A binder at this site has to cover greasy and aromatic side chains on neighboring helices while accommodating the acidic and basic residues around them. The target is an AlpA family phage regulatory protein from Xanthomonas, possibly a single domain of it.

Target sequence: MTNNDPRASRLINSEATACLVGVALNTLAALVREGDFPAPIRLGPRATFYDRDAVRAWLDYQRDARGTVRRSPGRRSAA

Starting antibody Fv: VH: EVQLVESGGGLVQPGGSLRLSCAASEFTLSLYNMSWVRQAPGKGLEWVSVILVLDFTHYADSVKGRFTISRDSSKNTLYLQMNSLRAEDTAVYYCARLRTPYAFHYWGQGTLVTVSS VL: DIQMTQPPSPLFASVGDRVTITCRASQSIKKLLAWYQQKPGKAPKLLIYKASTLYSGVPSRFSGSGSETEFTLTISSLQPDDFATYYCQQSRRHPLTFGQGTKVEIK

H: marks the antibody's heavy chain and L: its light chain, each numbered sequentially; residues without a prefix belong to the target. All structures and binding changes here are computer predictions, not laboratory measurements. Each variant is built on the running best, initially the starting design, and compared with it.

What does H:Leu29Ile do to a CDR-H1 position with no steady target contact? Computed binding stays about level. The pose shifts, but isoleucine finds no lasting partner either, and the starting design remains the running best.

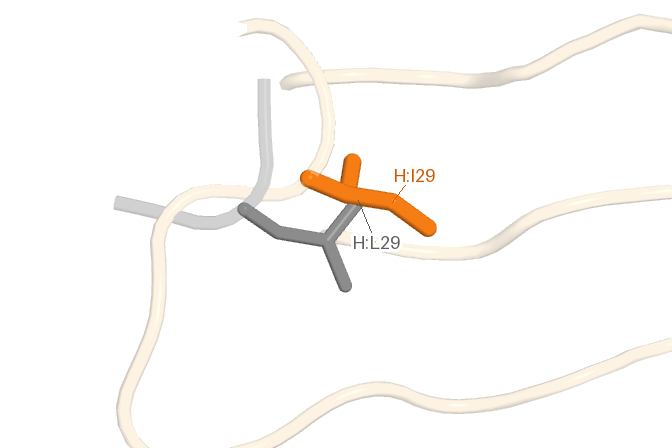
H:Leu29Ile has no target residue near enough to draw; close-ups show old side chains in gray, new ones in orange and target residues in blue. In every panel, a dashed line is a polar contact in that particular model; the discussion ignores those that don't recur across predictions.

In CDR-H2, H:Val53 rests against Leu31 and Trp58, and its backbone hydrogen-bonds to Gln62. How does H:Val53Thr fare? The swap is expected to reduce affinity and is dropped. The variant has no reliable pose, but threonine nearly matches valine in shape, so the likely cost is a hydroxyl placed against a hydrophobic patch.

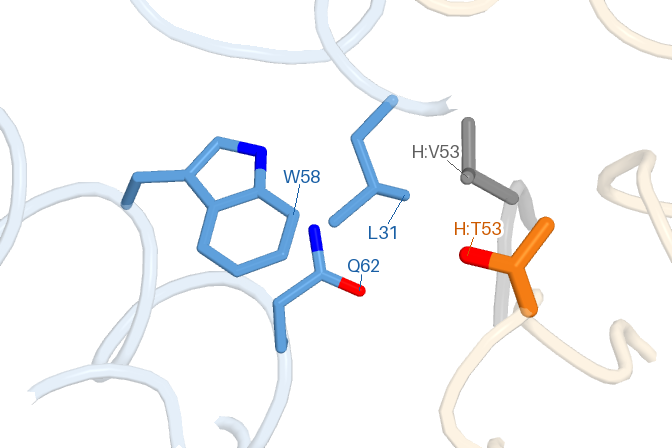
H:Val53Thr is shown with Leu31, Trp58 and Gln62.

What follows from H:Tyr32His + H:Leu54Ile + H:His58Gln + H:Leu98Phe? H:Tyr32 touches Glu34 and Gly35, bonding to the Glu34 backbone, while H:Leu54 covers Val21, Trp58 and Gln62, with a backbone hydrogen bond to Gln62. H:His58 meets Asp64, and H:Leu98 meets Tyr61. Computed binding goes down, and the set is discarded. With the placement uncertain, no single swap can be blamed.

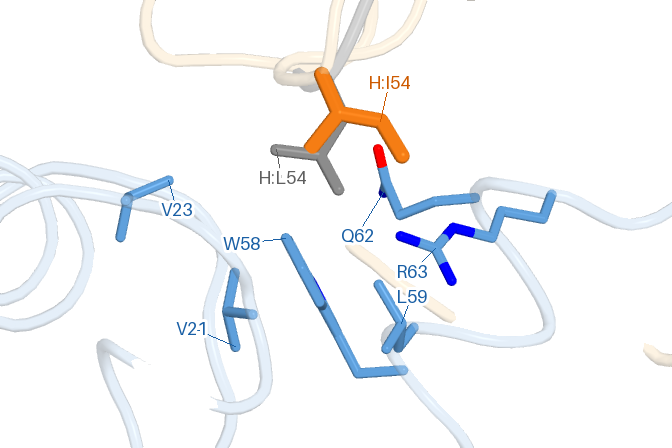
H:Leu54Ile, overlaid on the earlier pose, is shown with Val21, Trp58, Leu59 and Gln62.

And H:Leu54Phe + H:His58Leu + L:Arg93Lys + L:Pro95Ala? The heavy-chain residues have the contacts just described; in CDR-L3, L:Arg93 grazes Arg66 and Gly67, and L:Pro95 has no steady partner. Computed binding goes down sharply, no dependable pose emerges, and the variant is rejected. Phenylalanine may fit the leucine's niche poorly, though the accompanying swaps could also be responsible.

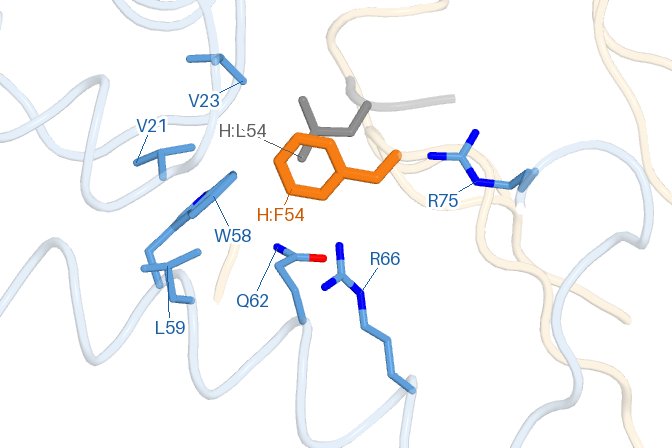
H:Leu54Phe is shown with Val21, Val23, Trp58 and Gln62.

H:Tyr32 lies on Glu34 and Gly35, the CDR-H3 residues H:Arg99 and H:Tyr102 lie on Asp36 and Tyr61 respectively, and L:Lys30 makes no steady contact. What comes of H:Tyr32Phe + H:Arg99Lys + H:Tyr102Glu + L:Lys30Arg? The combination is expected to enhance affinity and becomes the running best. H:Phe32 keeps the ring packing without the hydrogen bond, H:Lys99 only brushes Asp36, and L:Arg30 stays unengaged. H:Glu102 both touches and hydrogen-bonds to Tyr61, and H:Thr28 gains a bond to Glu34, although H:Leu31 loses its backbone bond to Asp36. The new polar contacts may help, but the credit belongs to the set.

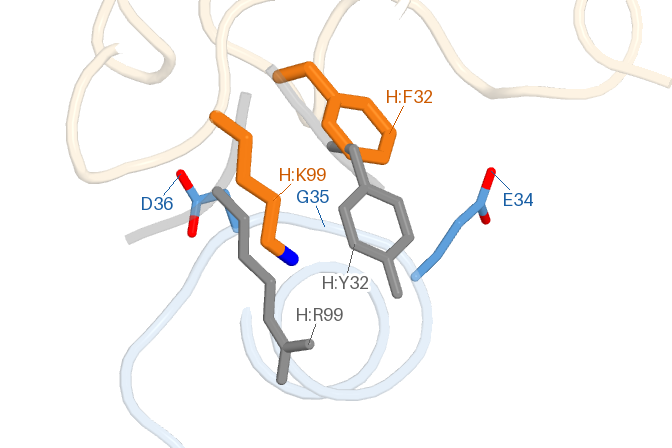
H:Tyr32Phe + H:Arg99Lys is shown with Glu34, Gly35 and Asp36.

Does H:Thr57Ile matter, where the CDR-H2 threonine skims Gly67 and Thr68? Computed binding hardly moves, so the swap is not kept. Isoleucine merely skims Thr68. Elsewhere, bonds to Asp36 are gained while H:Glu102 lets go of Tyr61, changes that may offset each other.

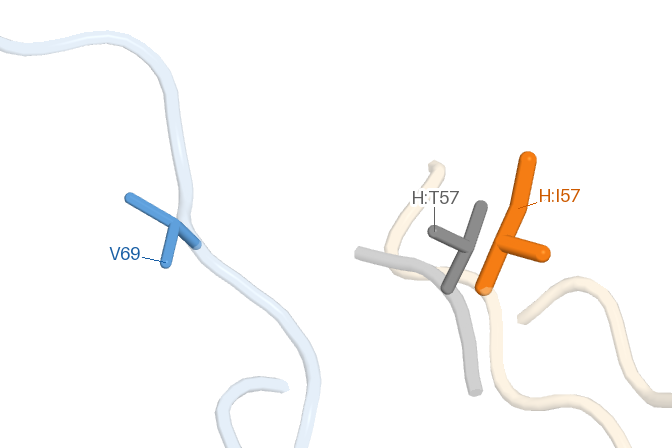
H:Thr57Ile is shown with Val69.

How does H:Leu31Ile + H:Leu54Arg + H:Leu98Gln + L:His94Tyr compare? H:Leu31 nestles against Ala30, Leu31 and Glu34, and H:Leu54 against Val21, Trp58 and Gln62. H:Leu98 now just reaches Asp36, while L:His94 bonds to Tyr61 and touches Ala65. This variant is expected to reduce affinity greatly and is set aside. It cannot be placed with confidence; a charge in the greasy niche at H:54 is one plausible cause.

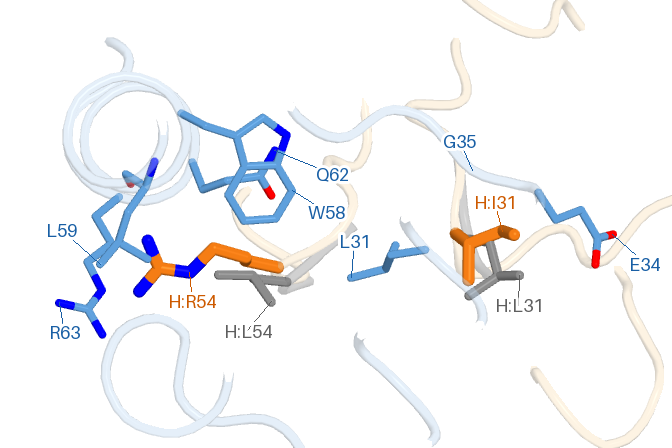
H:Leu54Arg + H:Leu31Ile, overlaid on the earlier pose, is shown with Leu31, Glu34, Trp58 and Gln62.

The ring of H:Phe56 in CDR-H2 leans on Gln62, Arg63 and Thr68. What is the effect of H:Phe56Asn? Computed binding goes up, making this the running best. Asparagine hydrogen-bonds to the Arg63 backbone, and a small amide probably suits these polar surroundings better than a ring. L:Arg93 also moves away from the like-charged Arg66, though H:Val53 and H:Leu54 lose some packing.

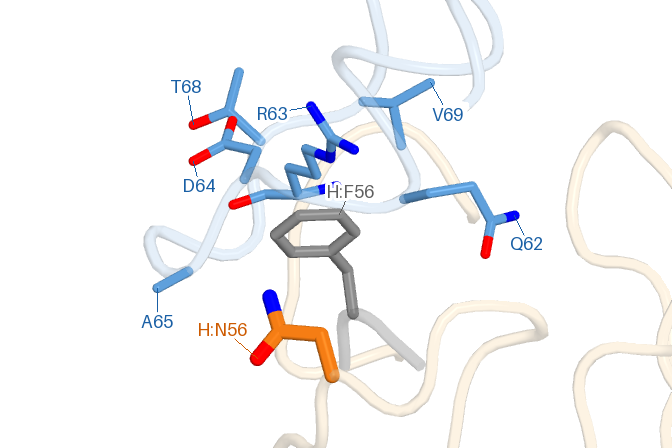
H:Phe56Asn is shown with Gln62, Arg63, Asp64 and Thr68.

What about H:Leu31Arg + H:Leu54Ala + L:Arg93Ser + L:His94Arg? H:Leu31 still contacts Ala30, Leu31 and Glu34, and H:Leu54 contacts Trp58 and Gln62. L:Arg93 grazes Val69, and L:His94 bonds to Tyr61 and touches Gly67. Computed binding goes down steeply, leaving no trustworthy pose, and the running best stands. Losing both leucines may strip away hydrophobic contact, but their effects cannot be separated from the light-chain swaps.

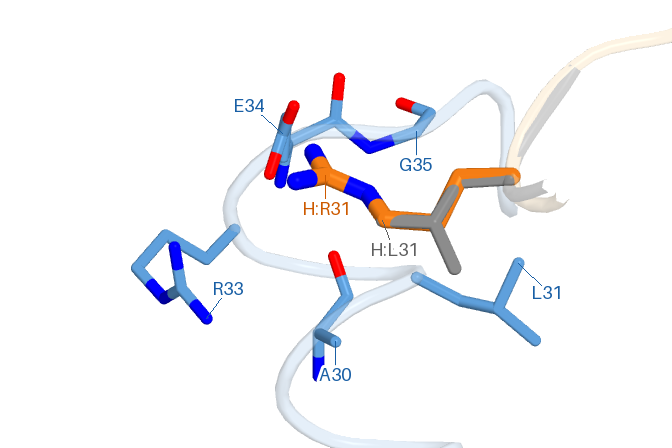
H:Leu31Arg, overlaid on the earlier pose, is shown with Ala30, Leu31, Arg33 and Glu34.

H:His58, in CDR-H2, now bonds to the Asp64 backbone and touches Ala65. Where does H:His58Ala lead? Predicted affinity is essentially unchanged, and histidine stays. Alanine sits against Ala65 and Arg66 without the hydrogen bond, suggesting that this bond contributes little.

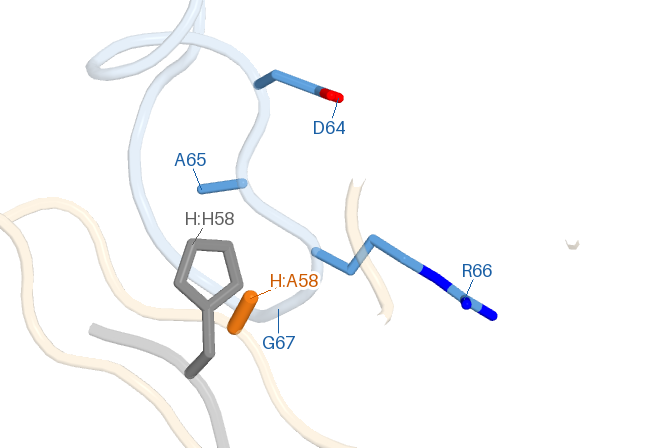
H:His58Ala is shown with Asp64, Ala65 and Arg66.

What happens with H:Pro101Tyr, at a CDR-H3 proline lacking any steady contact? The swap is expected to enhance affinity and joins the running best. Tyrosine lies against Ala57 and Tyr61 and hydrogen-bonds to the Ala57 backbone, apparently using helix surface that proline left free. The pose shifts too: H:Leu31 and H:Asn33 regain bonds to Asp36, while H:Asn56 loses its bond to Arg63 and H:Glu102 its bond to Tyr61.

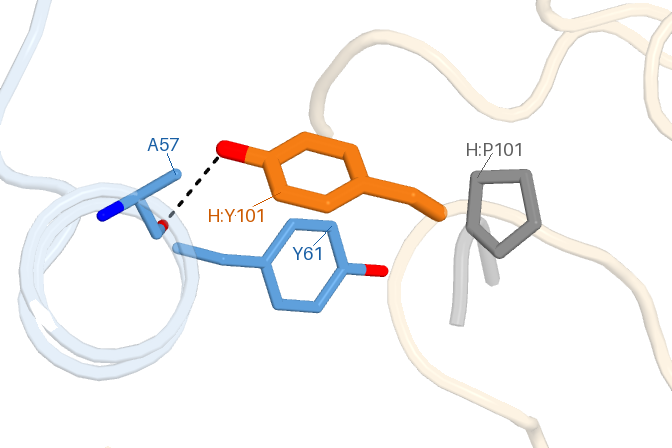
H:Pro101Tyr is shown with Ala57 and Tyr61, with the old binder overlaid on the new pose.

L:Arg92 in CDR-L3 scarcely reaches Tyr61. How does L:Arg92Gly turn out? Computed binding holds steady, and the swap is left out. Glycine has the same faint contact, so the long side chain seems to add little.

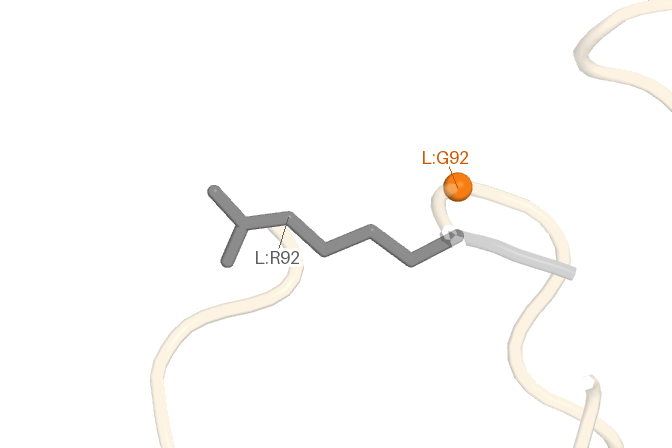
L:Arg92Gly has no target residue near enough to draw.

In the shifted pose, H:His58 rests on Asp64. What does H:His58Ala do here? Again no real change in affinity is expected, and histidine is retained. Alanine touches Ala65 instead, reinforcing the impression that this position does not need a ring.

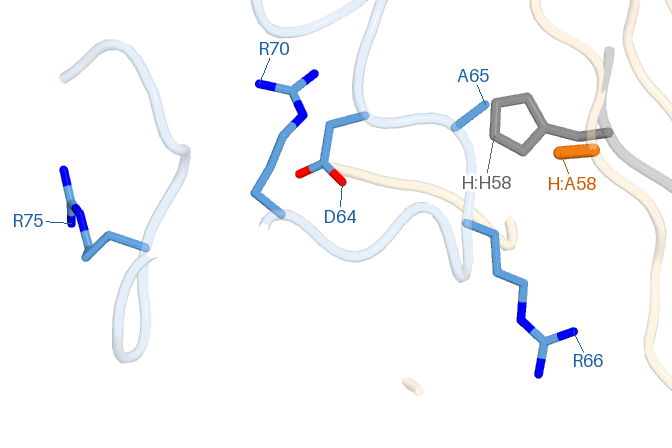
H:His58Ala is shown with Asp64, Ala65, Arg66 and Arg70.

What is the result of L:Ser91Val, where the CDR-L3 serine only grazes Tyr61? Computed binding is much the same, so serine remains. Valine gains no firmer hold. H:Leu98 picks up contact with Tyr61 as H:Thr100 loses a bond to Gln62, perhaps an even trade.

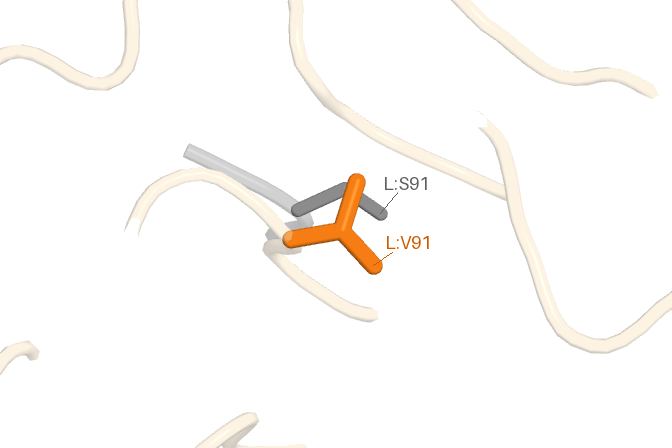
L:Ser91Val has no target residue near enough to draw.

H:Tyr101 touches Ala57 and Tyr61 and bonds to the Ala57 backbone. How does H:Tyr101Val behave? Computed binding goes down, and tyrosine is kept. Valine hardly reaches Tyr61, H:Asn56 and H:Thr100 lose bonds to Gln62, and L:His94 slips off Tyr61. Like proline, valine is probably too short, and it has no hydroxyl to offer.

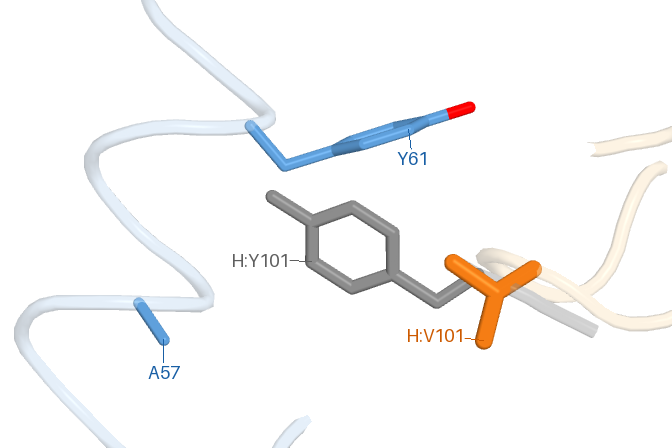
H:Tyr101Val is shown with Ala57 and Tyr61.

L:His94 now lies against Tyr61 without a hydrogen bond. What does L:His94Phe bring? It is expected to leave affinity about where it is and is not adopted. Phenylalanine makes the same contact, suggesting that either ring serves.

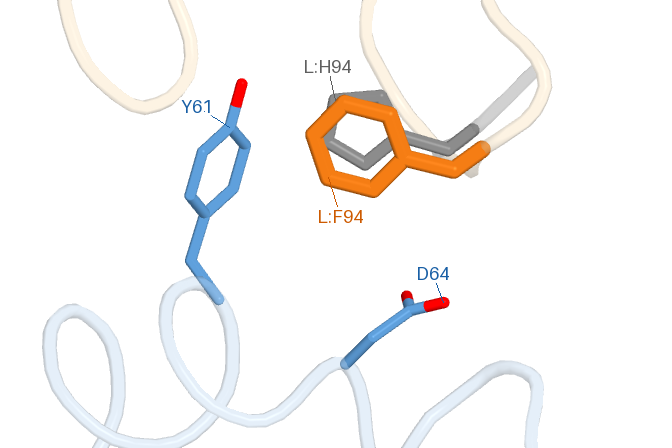
L:His94Phe is shown with Tyr61 and Asp64.

The best design overall carries H:Tyr32Phe + H:Phe56Asn + H:Arg99Lys + H:Pro101Tyr + H:Tyr102Glu + L:Lys30Arg. Its interface is modelled with confidence, and its computed binding is far above that of the start.

Final sequence: VH: EVQLVESGGGLVQPGGSLRLSCAASEFTLSLFNMSWVRQAPGKGLEWVSVILVLDNTHYADSVKGRFTISRDSSKNTLYLQMNSLRAEDTAVYYCARLKTYEAFHYWGQGTLVTVSS VL: DIQMTQPPSPLFASVGDRVTITCRASQSIRKLLAWYQQKPGKAPKLLIYKASTLYSGVPSRFSGSGSETEFTLTISSLQPDDFATYYCQQSRRHPLTFGQGTKVEIK

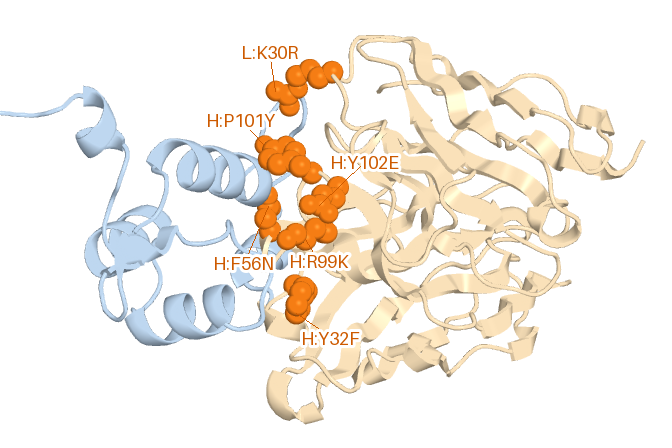
The final complex shows the target in pale blue, the binder in pale orange and side chains that differ from the start as orange spheres.

The predictions favor a binder that covers Val21, Ala30, Leu31 and Trp58 with aliphatic side chains, here H:Leu31, H:Val53 and H:Leu54. The evidence is most direct for H:Val53, where even threonine lowers computed binding. Every variant replacing either leucine also does worse, though always alongside other swaps.

Around that core, the models favor tyrosine at H:101 to reach Ala57 and Tyr61, and a small amide at H:56, which ends up bonded to the Gln62 backbone. H:Asn33 and H:Thr100 supply hydrogen bonds to both Asp36 and Gln62, while H:Thr28 and H:Phe32 engage Glu34. The swaps tested singly at H:29, H:57, H:58, L:91, L:92 and L:94 make little predicted difference. The changes to avoid are polar groups in the hydrophobic patch, a short side chain at H:101 and a phenyl ring at H:56.